Target, a subtilisin inhibitor domain-containing protein from Streptomyces: MKKVAHLALAALTTVSLVGLASPSADAATKWYCSGNLTKRCISHSGAKVTVKFSNTTSKSAKGQFGVTCAGPDGQDAKVLKDGTIPGYDTFSKSYTCPKGFRDHATGWQMSNGKVYRTPELKF

Starting antibody Fv: VH: QITLKESGPTLVKPTQTLTLTCTVSGFSLTKHDVNWIRQPPGKALEWLGVIFSRGKKDYNAAFMSRLTITKDNSKNQVVLTMNNMDPVDTATYYCARITRIGSSAIIDYWGQGTLVTVSS VL: DIQMTQSPSSLSASVGDRVTITCKASQDIVFFLAWYQQKPGKAPKLLIYDATSRYTGVPDRFSGSGYGTDFTFTISSLQPEDIATYFCQQYLGKPLTFGQGTKLEIK

This is the structural model for those sequences.
Amino acid sequence: MKKVAHLALAALTTVSLVGLASPSADAATKWYCSGNLTKRCISHSGAKVTVKFSNTTSKSAKGQFGVTCAGPDGQDAKVLKDGTIPGYDTFSKSYTCPKGFRDHATGWQMSNGKVYRTPELKF
Amino acid sequence: QITLKESGPTLVKPTQTLTLTCTVSGFSLTKHDVNWIRQPPGKALEWLGVIFSRGKKDYNAAFMSRLTITKDNSKNQVVLTMNNMDPVDTATYYCARITRIGSSAIIDYWGQGTLVTVSS
Amino acid sequence: DIQMTQSPSSLSASVGDRVTITCKASQDIVFFLAWYQQKPGKAPKLLIYDATSRYTGVPDRFSGSGYGTDFTFTISSLQPEDIATYFCQQYLGKPLTFGQGTKLEIK
């Protein structure tokens, strides 16, 4: 059985409120990144972990892209994408670490028989 | 140099309690988890349980009713206690260290093992 | 529990031969698989982790491949010192589980 989740959220909303914008919360997002050819980043808000894989080359990056959560109950891994990131494109997805697996998390990419990781994210 | 060494009785009678001690060197029990694993003669290895660096324990459900793992960080010792031994529990018992590589928990060092025979 | 089925259970090969051992998981374990070498009377030694990565100090003739449920361990050119039993082990889920082993002999 493959643990594969493809979540695509699209919201099309064109309402504009000039002059009275809500305070931006996106300035508080802290990303931890590694790698050059595929830049691999991880962040969290509570138990929700977000991974971001940016292909910085012109060649497609084929592989499995996922996240592992770890804690007192062991480790929990999820494949978030099994496929291709086109050249100069980015794949990003969130996963909520289950209870018992909330000590740390790592994003990973398996390509061409090698595993590449984000930095380890400690909660 | 990282080492783990199992010690304890090699012969136990049915119904008795087995106590094995894993003495570690070259690393800290406050930074690495330690497993107990056994291998019955001619059979696959069986994971018994783990004591985490922070002191929590987790046991294989098949053994949890009679299994206790404890440790003493200052003495570099991890202790396995297994109640109500039976001849089917005859096996070589190992302790083994876990290291983490990007959240993957991987066994990298094993003790040499100690054979425990359970018979009348 | 995740069952690990290893084949063959034993094999004989000559020095210089390419040796292949397979391991099949009863469910998708992605790449969370290790290979160990155990010589008689000795502790197991880690050879391969995360399906394909050689552990520190492991000779290049040892390699691993696969993902998901089907995994392969290869010795590219068998050496006399490679007489051992080889195990796979999954570490995606609890309990940790092991293949039954492949006994490798030199003929």

The site was a set of target strands and the loop around Pro72. VH met that loop and the target's Thr68, Gln75, His104 and Thr106, while VL covered a hydrophobic patch at Trp108, Met110 and Val115 and paired with Arg117. Binder residues are marked VH or VL and the rest belong to the target, with numbering sequential along each chain. All structures and outcomes were computed, and none was confirmed by experiment.

## Trial 1: VH Ser103Pro/VL Thr52Ser

VH Ser103 lay against Thr68 and hydrogen-bonded to His104 and Thr106, while VL Thr52 grazed Met110, Gly113 and Lys114. The paired swap seemed to hurt predicted binding, so the start remained the working design. The proline touched Thr68, Thr106 and Arg117, and the new serine made no lasting contact. Losing the VH hydroxyl's hydrogen bonds was a plausible cause, though neither swap was tested alone.

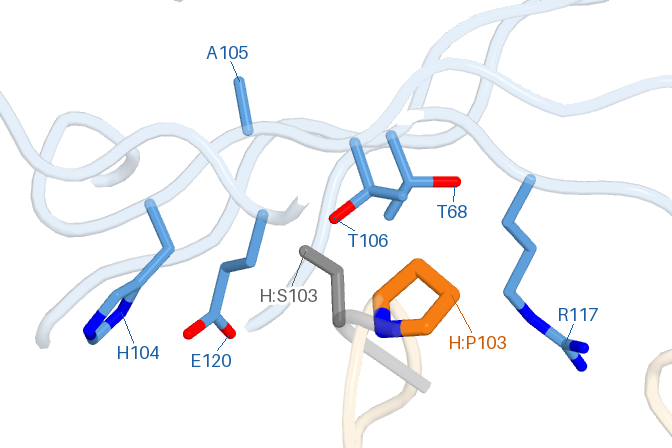
VH Ser103Pro near Thr68, His104 and Thr106, with the old side chain gray, the new one orange and target residues blue. Dashes in these pictures mark polar contacts in a single prediction; some don't hold up in repeat predictions, and the text doesn't count them.

## Trial 2: VL Val30Glu/Phe31Trp

Both original residues rested on Trp108, and VL Phe31 also met Met110 and Val115. Following these swaps, the binder was predicted to bind far more weakly, and they were dropped. No reliable pose emerged. Either a charge or a larger ring could have suited this hydrophobic patch poorly.

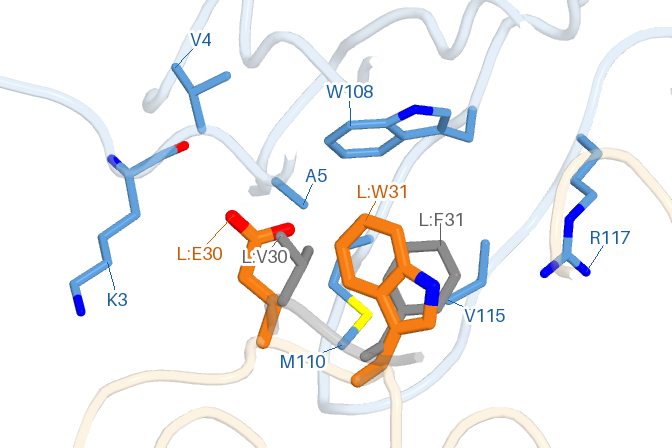
VL Val30Glu/Phe31Trp with target Trp108, Met110 and Val115.

## Trial 3: VH Arg54Glu/VL Thr52Arg

VH Arg54 had no stable target contact, and VL Thr52 sat at the fringe of Met110, Gly113 and Lys114. Taking on both swaps brought a large loss of modelled binding, and neither was kept. The binder could not be placed with confidence, leaving no contacts to explain the loss.

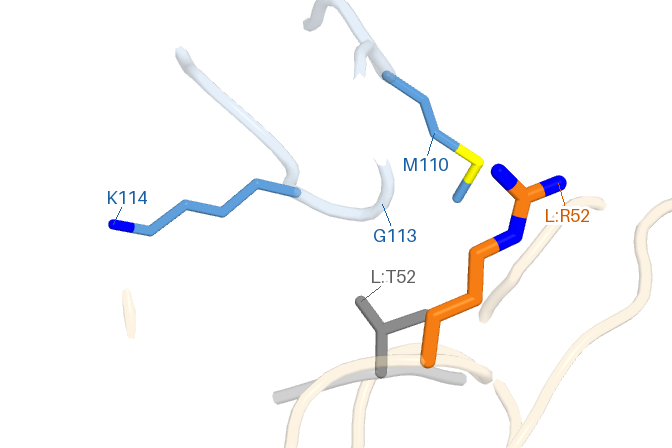
VL Thr52Arg with target Met110, Gly113 and Lys114.

## Trial 4: VH Ser53Arg

VH Ser53, in CDR-H2, made no consistent contact. The predicted effect of arginine was stronger binding, and it entered the working design. It hydrogen-bonded to the Gly71 backbone and formed a salt bridge with Asp103. Elsewhere, VL Asp28 gained a hydrogen bond to Gln64 and VL Phe32 met Trp108. The benefit may have come from longer reach, better seating of the whole Fv, or both.

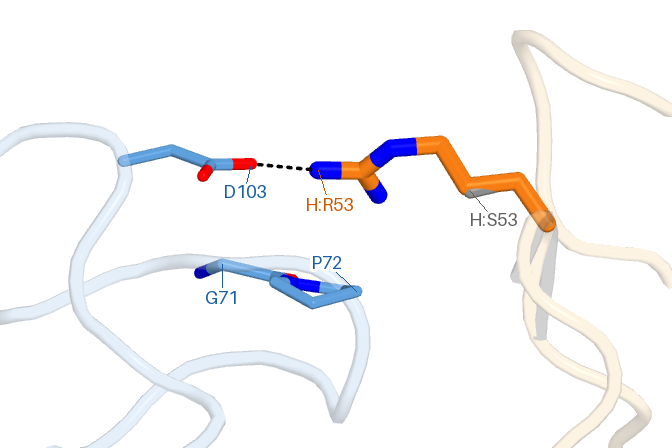
VH Ser53Arg near target Gly71, Pro72 and Asp103, with the old binder laid onto the new pose.

## Trial 5: VH Arg54Tyr

VH Arg54 now leaned on Pro72. The tyrosine variant performed worse than the working design in the prediction and was set aside. The ring still met Pro72, but despite gains elsewhere, VH Phe52 lost Gly74, VH Lys56 lost Asp73 and VH Arg100 lost its salt bridge to Glu120. A rigid ring may have unsettled the neighbouring fit.

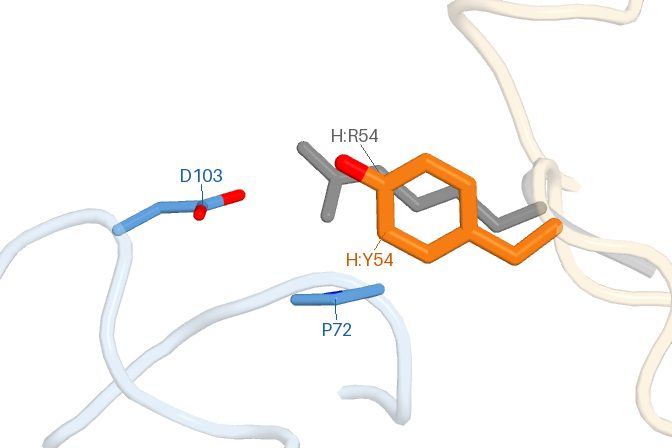
VH Arg54Tyr beside target Pro72 and Asp103.

## Trial 6: VL Phe32Trp

VL Phe32, in CDR-L1, sat against Ala77 and Trp108. In the calculation, tryptophan appeared to compromise binding severely, so phenylalanine stayed. The indole kept both partners and reached Thr68, but the pose moved, suggesting that the larger ring did not fit the original space.

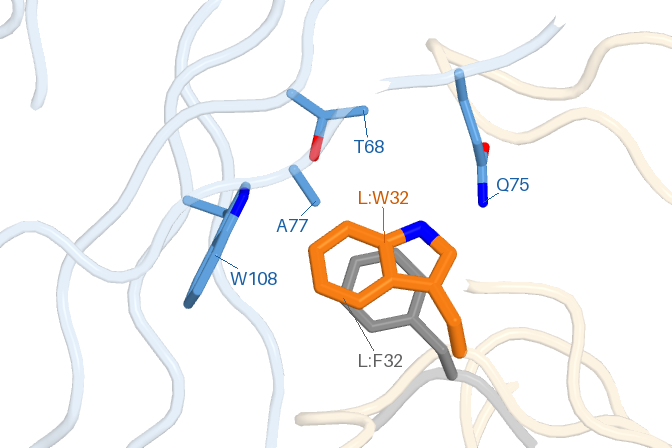
VL Phe32Trp among target Thr68, Gln75, Ala77 and Trp108.

## Trial 7: VL Tyr91Arg

VL Tyr91, in CDR-L3, only brushed Gln75 in the working design. Arginine seemed to hurt predicted binding badly and was not retained. It hydrogen-bonded to Gln75, but VH Phe52, VH Lys56 and VH Arg100 lost their packing against Pro72, Asp73 and His104, respectively. The local bond apparently could not repay the disturbance across VH.

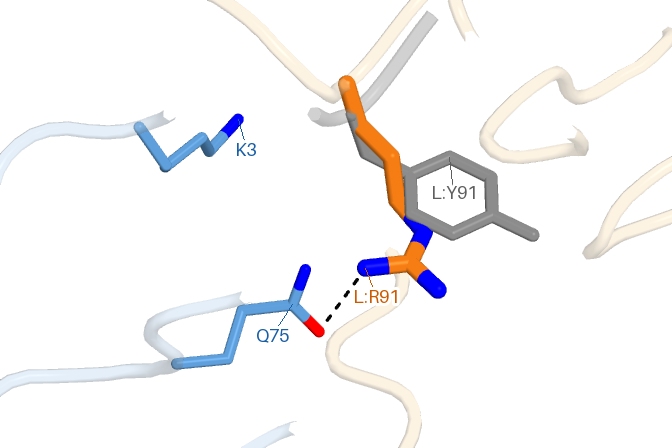
VL Tyr91Arg with target Gln75 and Lys3.

## Trial 8: VH Arg100Tyr

VH Arg100, in CDR-H3, lay against His104, hydrogen-bonded to it and formed a salt bridge with Glu120. Following the swap, computed binding was far stronger, and tyrosine joined the working design. Its ring settled against Ala70, Gly74 and His104. VH Ser103 traded packing on Thr106 for hydrogen bonds to that residue's backbone and to His104, and VL Phe32 reached Gln75. A flat ring probably matched these small residues and the histidine better than a flexible charged chain.

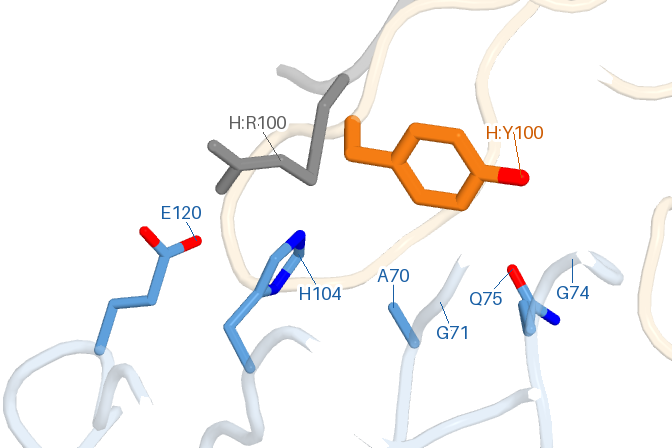
VH Arg100Tyr with target Ala70, Gly74, His104 and Glu120.

## Trial 9: VH Gly102His/VL Ala51Met

VH Gly102 skimmed Thr106 and Glu120, while VL Ala51 had no regular partner. Adopting the pair improved predicted binding, and both were carried forward. The histidine lay against Arg117 and used its backbone to hydrogen-bond to Thr106, while the methionine reached Met110 and Gly113. The VH Ser103 backbone also bonded to Glu120. Both larger side chains may have filled unused space, but their contributions could not be separated.

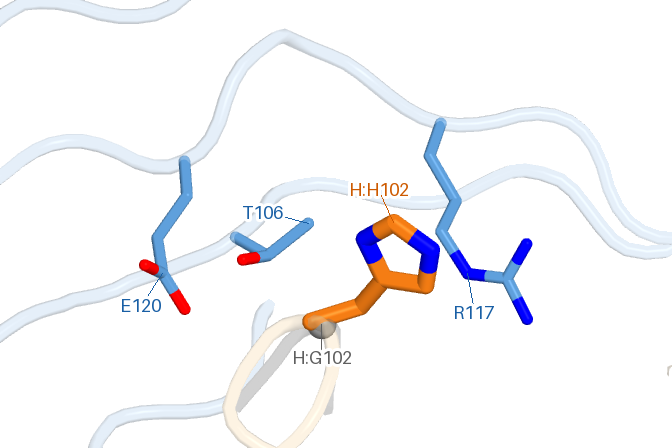
VH Gly102His near target Thr106, Arg117 and Glu120.

## Trial 10: VH Tyr100Asn

VH Tyr100 covered Ala70, Gly74 and His104. The expected effect of asparagine was much weaker binding, so tyrosine remained. The short amide held no contact, VH Arg53 lost its bonds to Gly71 and Asp103, and VH Ser103 lost its bond to the Thr106 backbone. The ring therefore seemed to support the surrounding interface too.

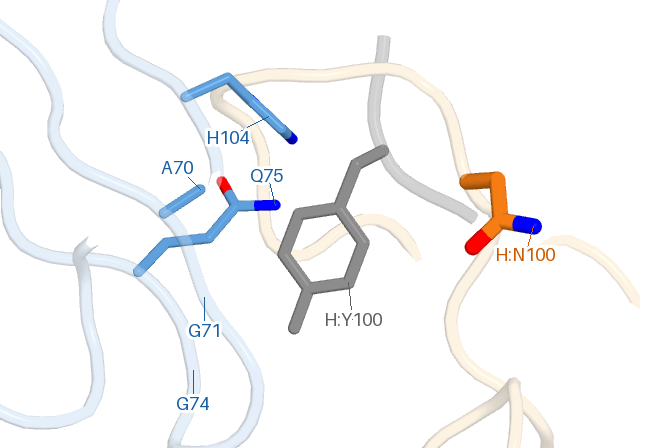
VH Tyr100Asn with target Ala70, Gly74 and His104.

## Trial 11: VL Phe32Val/Ser53Asn

VL Phe32 contacted Gln75, Ala77 and Trp108, and VL Ser53 just reached Arg117. This variant was modelled as performing worse than the working design and was discarded. Asparagine hydrogen-bonded to Arg117, but valine kept only a faint touch on Gln75. Lost aromatic packing was the likelier cause, although the pairing left that unproven.

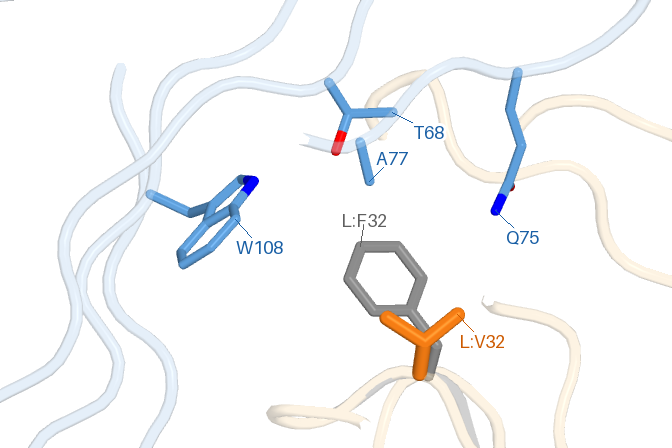
VL Phe32Val near target Gln75, Ala77 and Trp108.

## Trial 12: VL Val30Ile

VL Val30 rested on Trp108 and Met110. By prediction, isoleucine appeared roughly neutral, and valine stayed. The longer side chain added Val79 while VL Phe32 lost Trp108, so gain and loss may have cancelled.

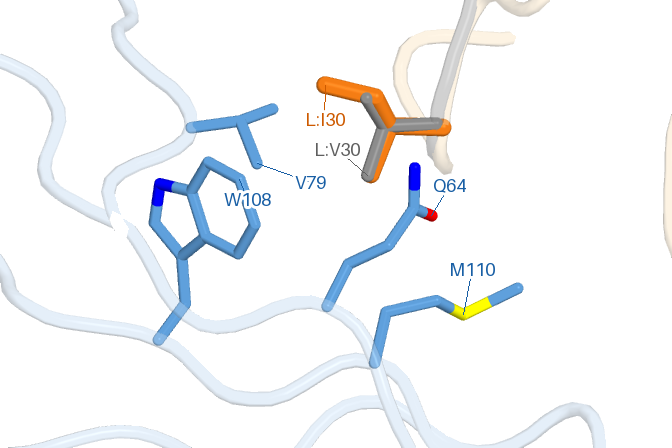
VL Val30Ile beside target Val79, Trp108 and Met110.

## Trial 13: VH Arg53Thr

VH Arg53 bonded to the Gly71 backbone, lay on Pro72 and paired with Asp103. Threonine seemed to matter little for predicted binding, and arginine was retained. Threonine merely grazed Pro72, so the contacts did not explain the tie. Perhaps the swaps adopted since trial 4 had made arginine's bonds dispensable.

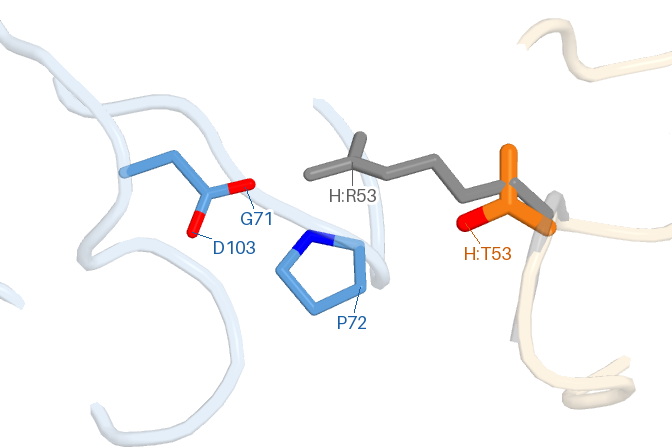
VH Arg53Thr with target Gly71, Pro72 and Asp103.

## Trial 14: VH Arg54Met

VH Arg54 lay against Pro72. After the swap, the binder was expected to bind about as strongly as before, and the working design stood. Methionine preserved the contact, suggesting that a flexible chain sufficed here without a positive charge.

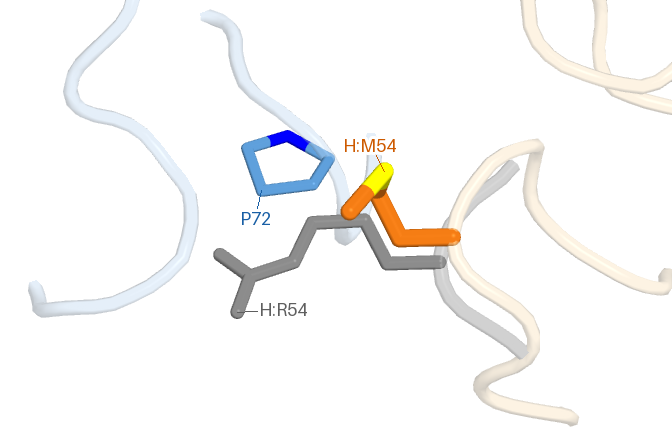
VH Arg54Met beside target Pro72.

## Trial 15: VH Ser104Thr

VH Ser104 lightly touched Gln75. Taking on threonine left computed binding about unchanged, and serine stayed. Threonine grazed Thr68 and Gln75, while VH Tyr100 lost its packing on His104, VH Ser103 its bond to His104, and VL Phe32 its contact with Gln75. Why those losses cost so little was unclear.

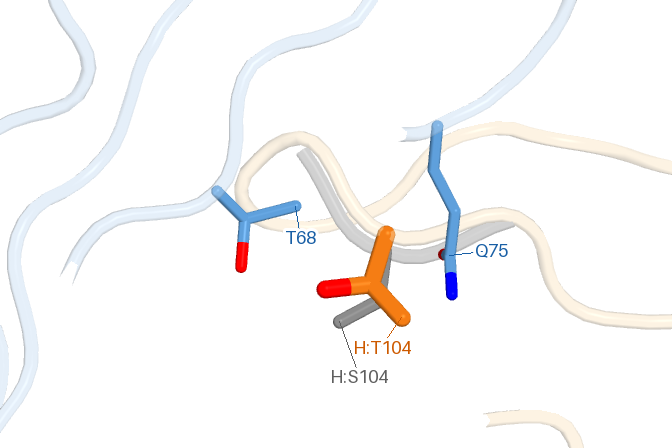
VH Ser104Thr near target Thr68 and Gln75.

## The resulting design

The best design carried VH Ser53Arg/Arg100Tyr/Gly102His and VL Ala51Met. It was predicted to bind far better than the start, with a confidently modelled interface.

Its sequence: VH: QITLKESGPTLVKPTQTLTLTCTVSGFSLTKHDVNWIRQPPGKALEWLGVIFRRGKKDYNAAFMSRLTITKDNSKNQVVLTMNNMDPVDTATYYCARITYIHSSAIIDYWGQGTLVTVSS VL: DIQMTQSPSSLSASVGDRVTITCKASQDIVFFLAWYQQKPGKAPKLLIYDMTSRYTGVPDRFSGSGYGTDFTFTISSLQPEDIATYFCQQYLGKPLTFGQGTKLEIK

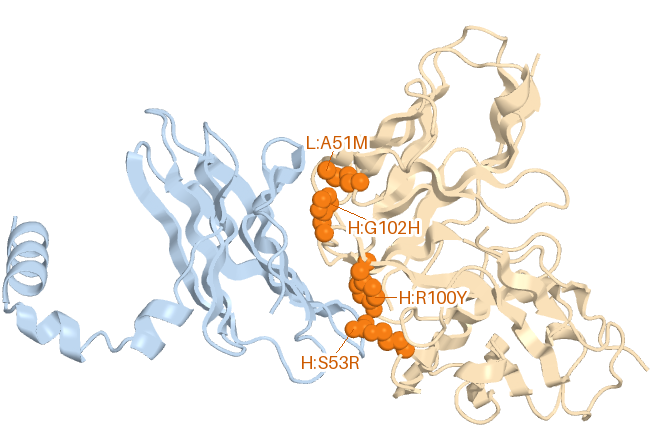
The whole final complex, with the target pale blue, the binder pale orange and side chains differing from the start as orange spheres.

The predictions favored an interface carried by CDR-H3 and CDR-L1. The clearest preference was tyrosine at VH 100, against Ala70, Gly74 and His104, where arginine and asparagine did far worse. Phenylalanine suited VL 32, beside Ala77 and Trp108, and either valine or isoleucine served at VL 30. Evidence from paired swaps also supported phenylalanine at VL 31, a hydrogen-bonding serine at VH 103, and histidine at VH 102 together with methionine at VL 51. VL Asp50 paired with Arg117 in both the starting and final designs but was never varied.

CDR-H2 allowed more choice in the final background, with arginine or threonine at VH 53 and a flexible arginine or methionine at VH 54. The predictions argued against tyrosine at VH 54, tryptophan at VL 32 and arginine at VL 91, as well as the pairs VL Val30Glu/Phe31Trp, VL Phe32Val/Ser53Asn, VH Ser103Pro/VL Thr52Ser and VH Arg54Glu/VL Thr52Arg. Overall, they favored side chains that added close packing while leaving the rest of the Fv seated.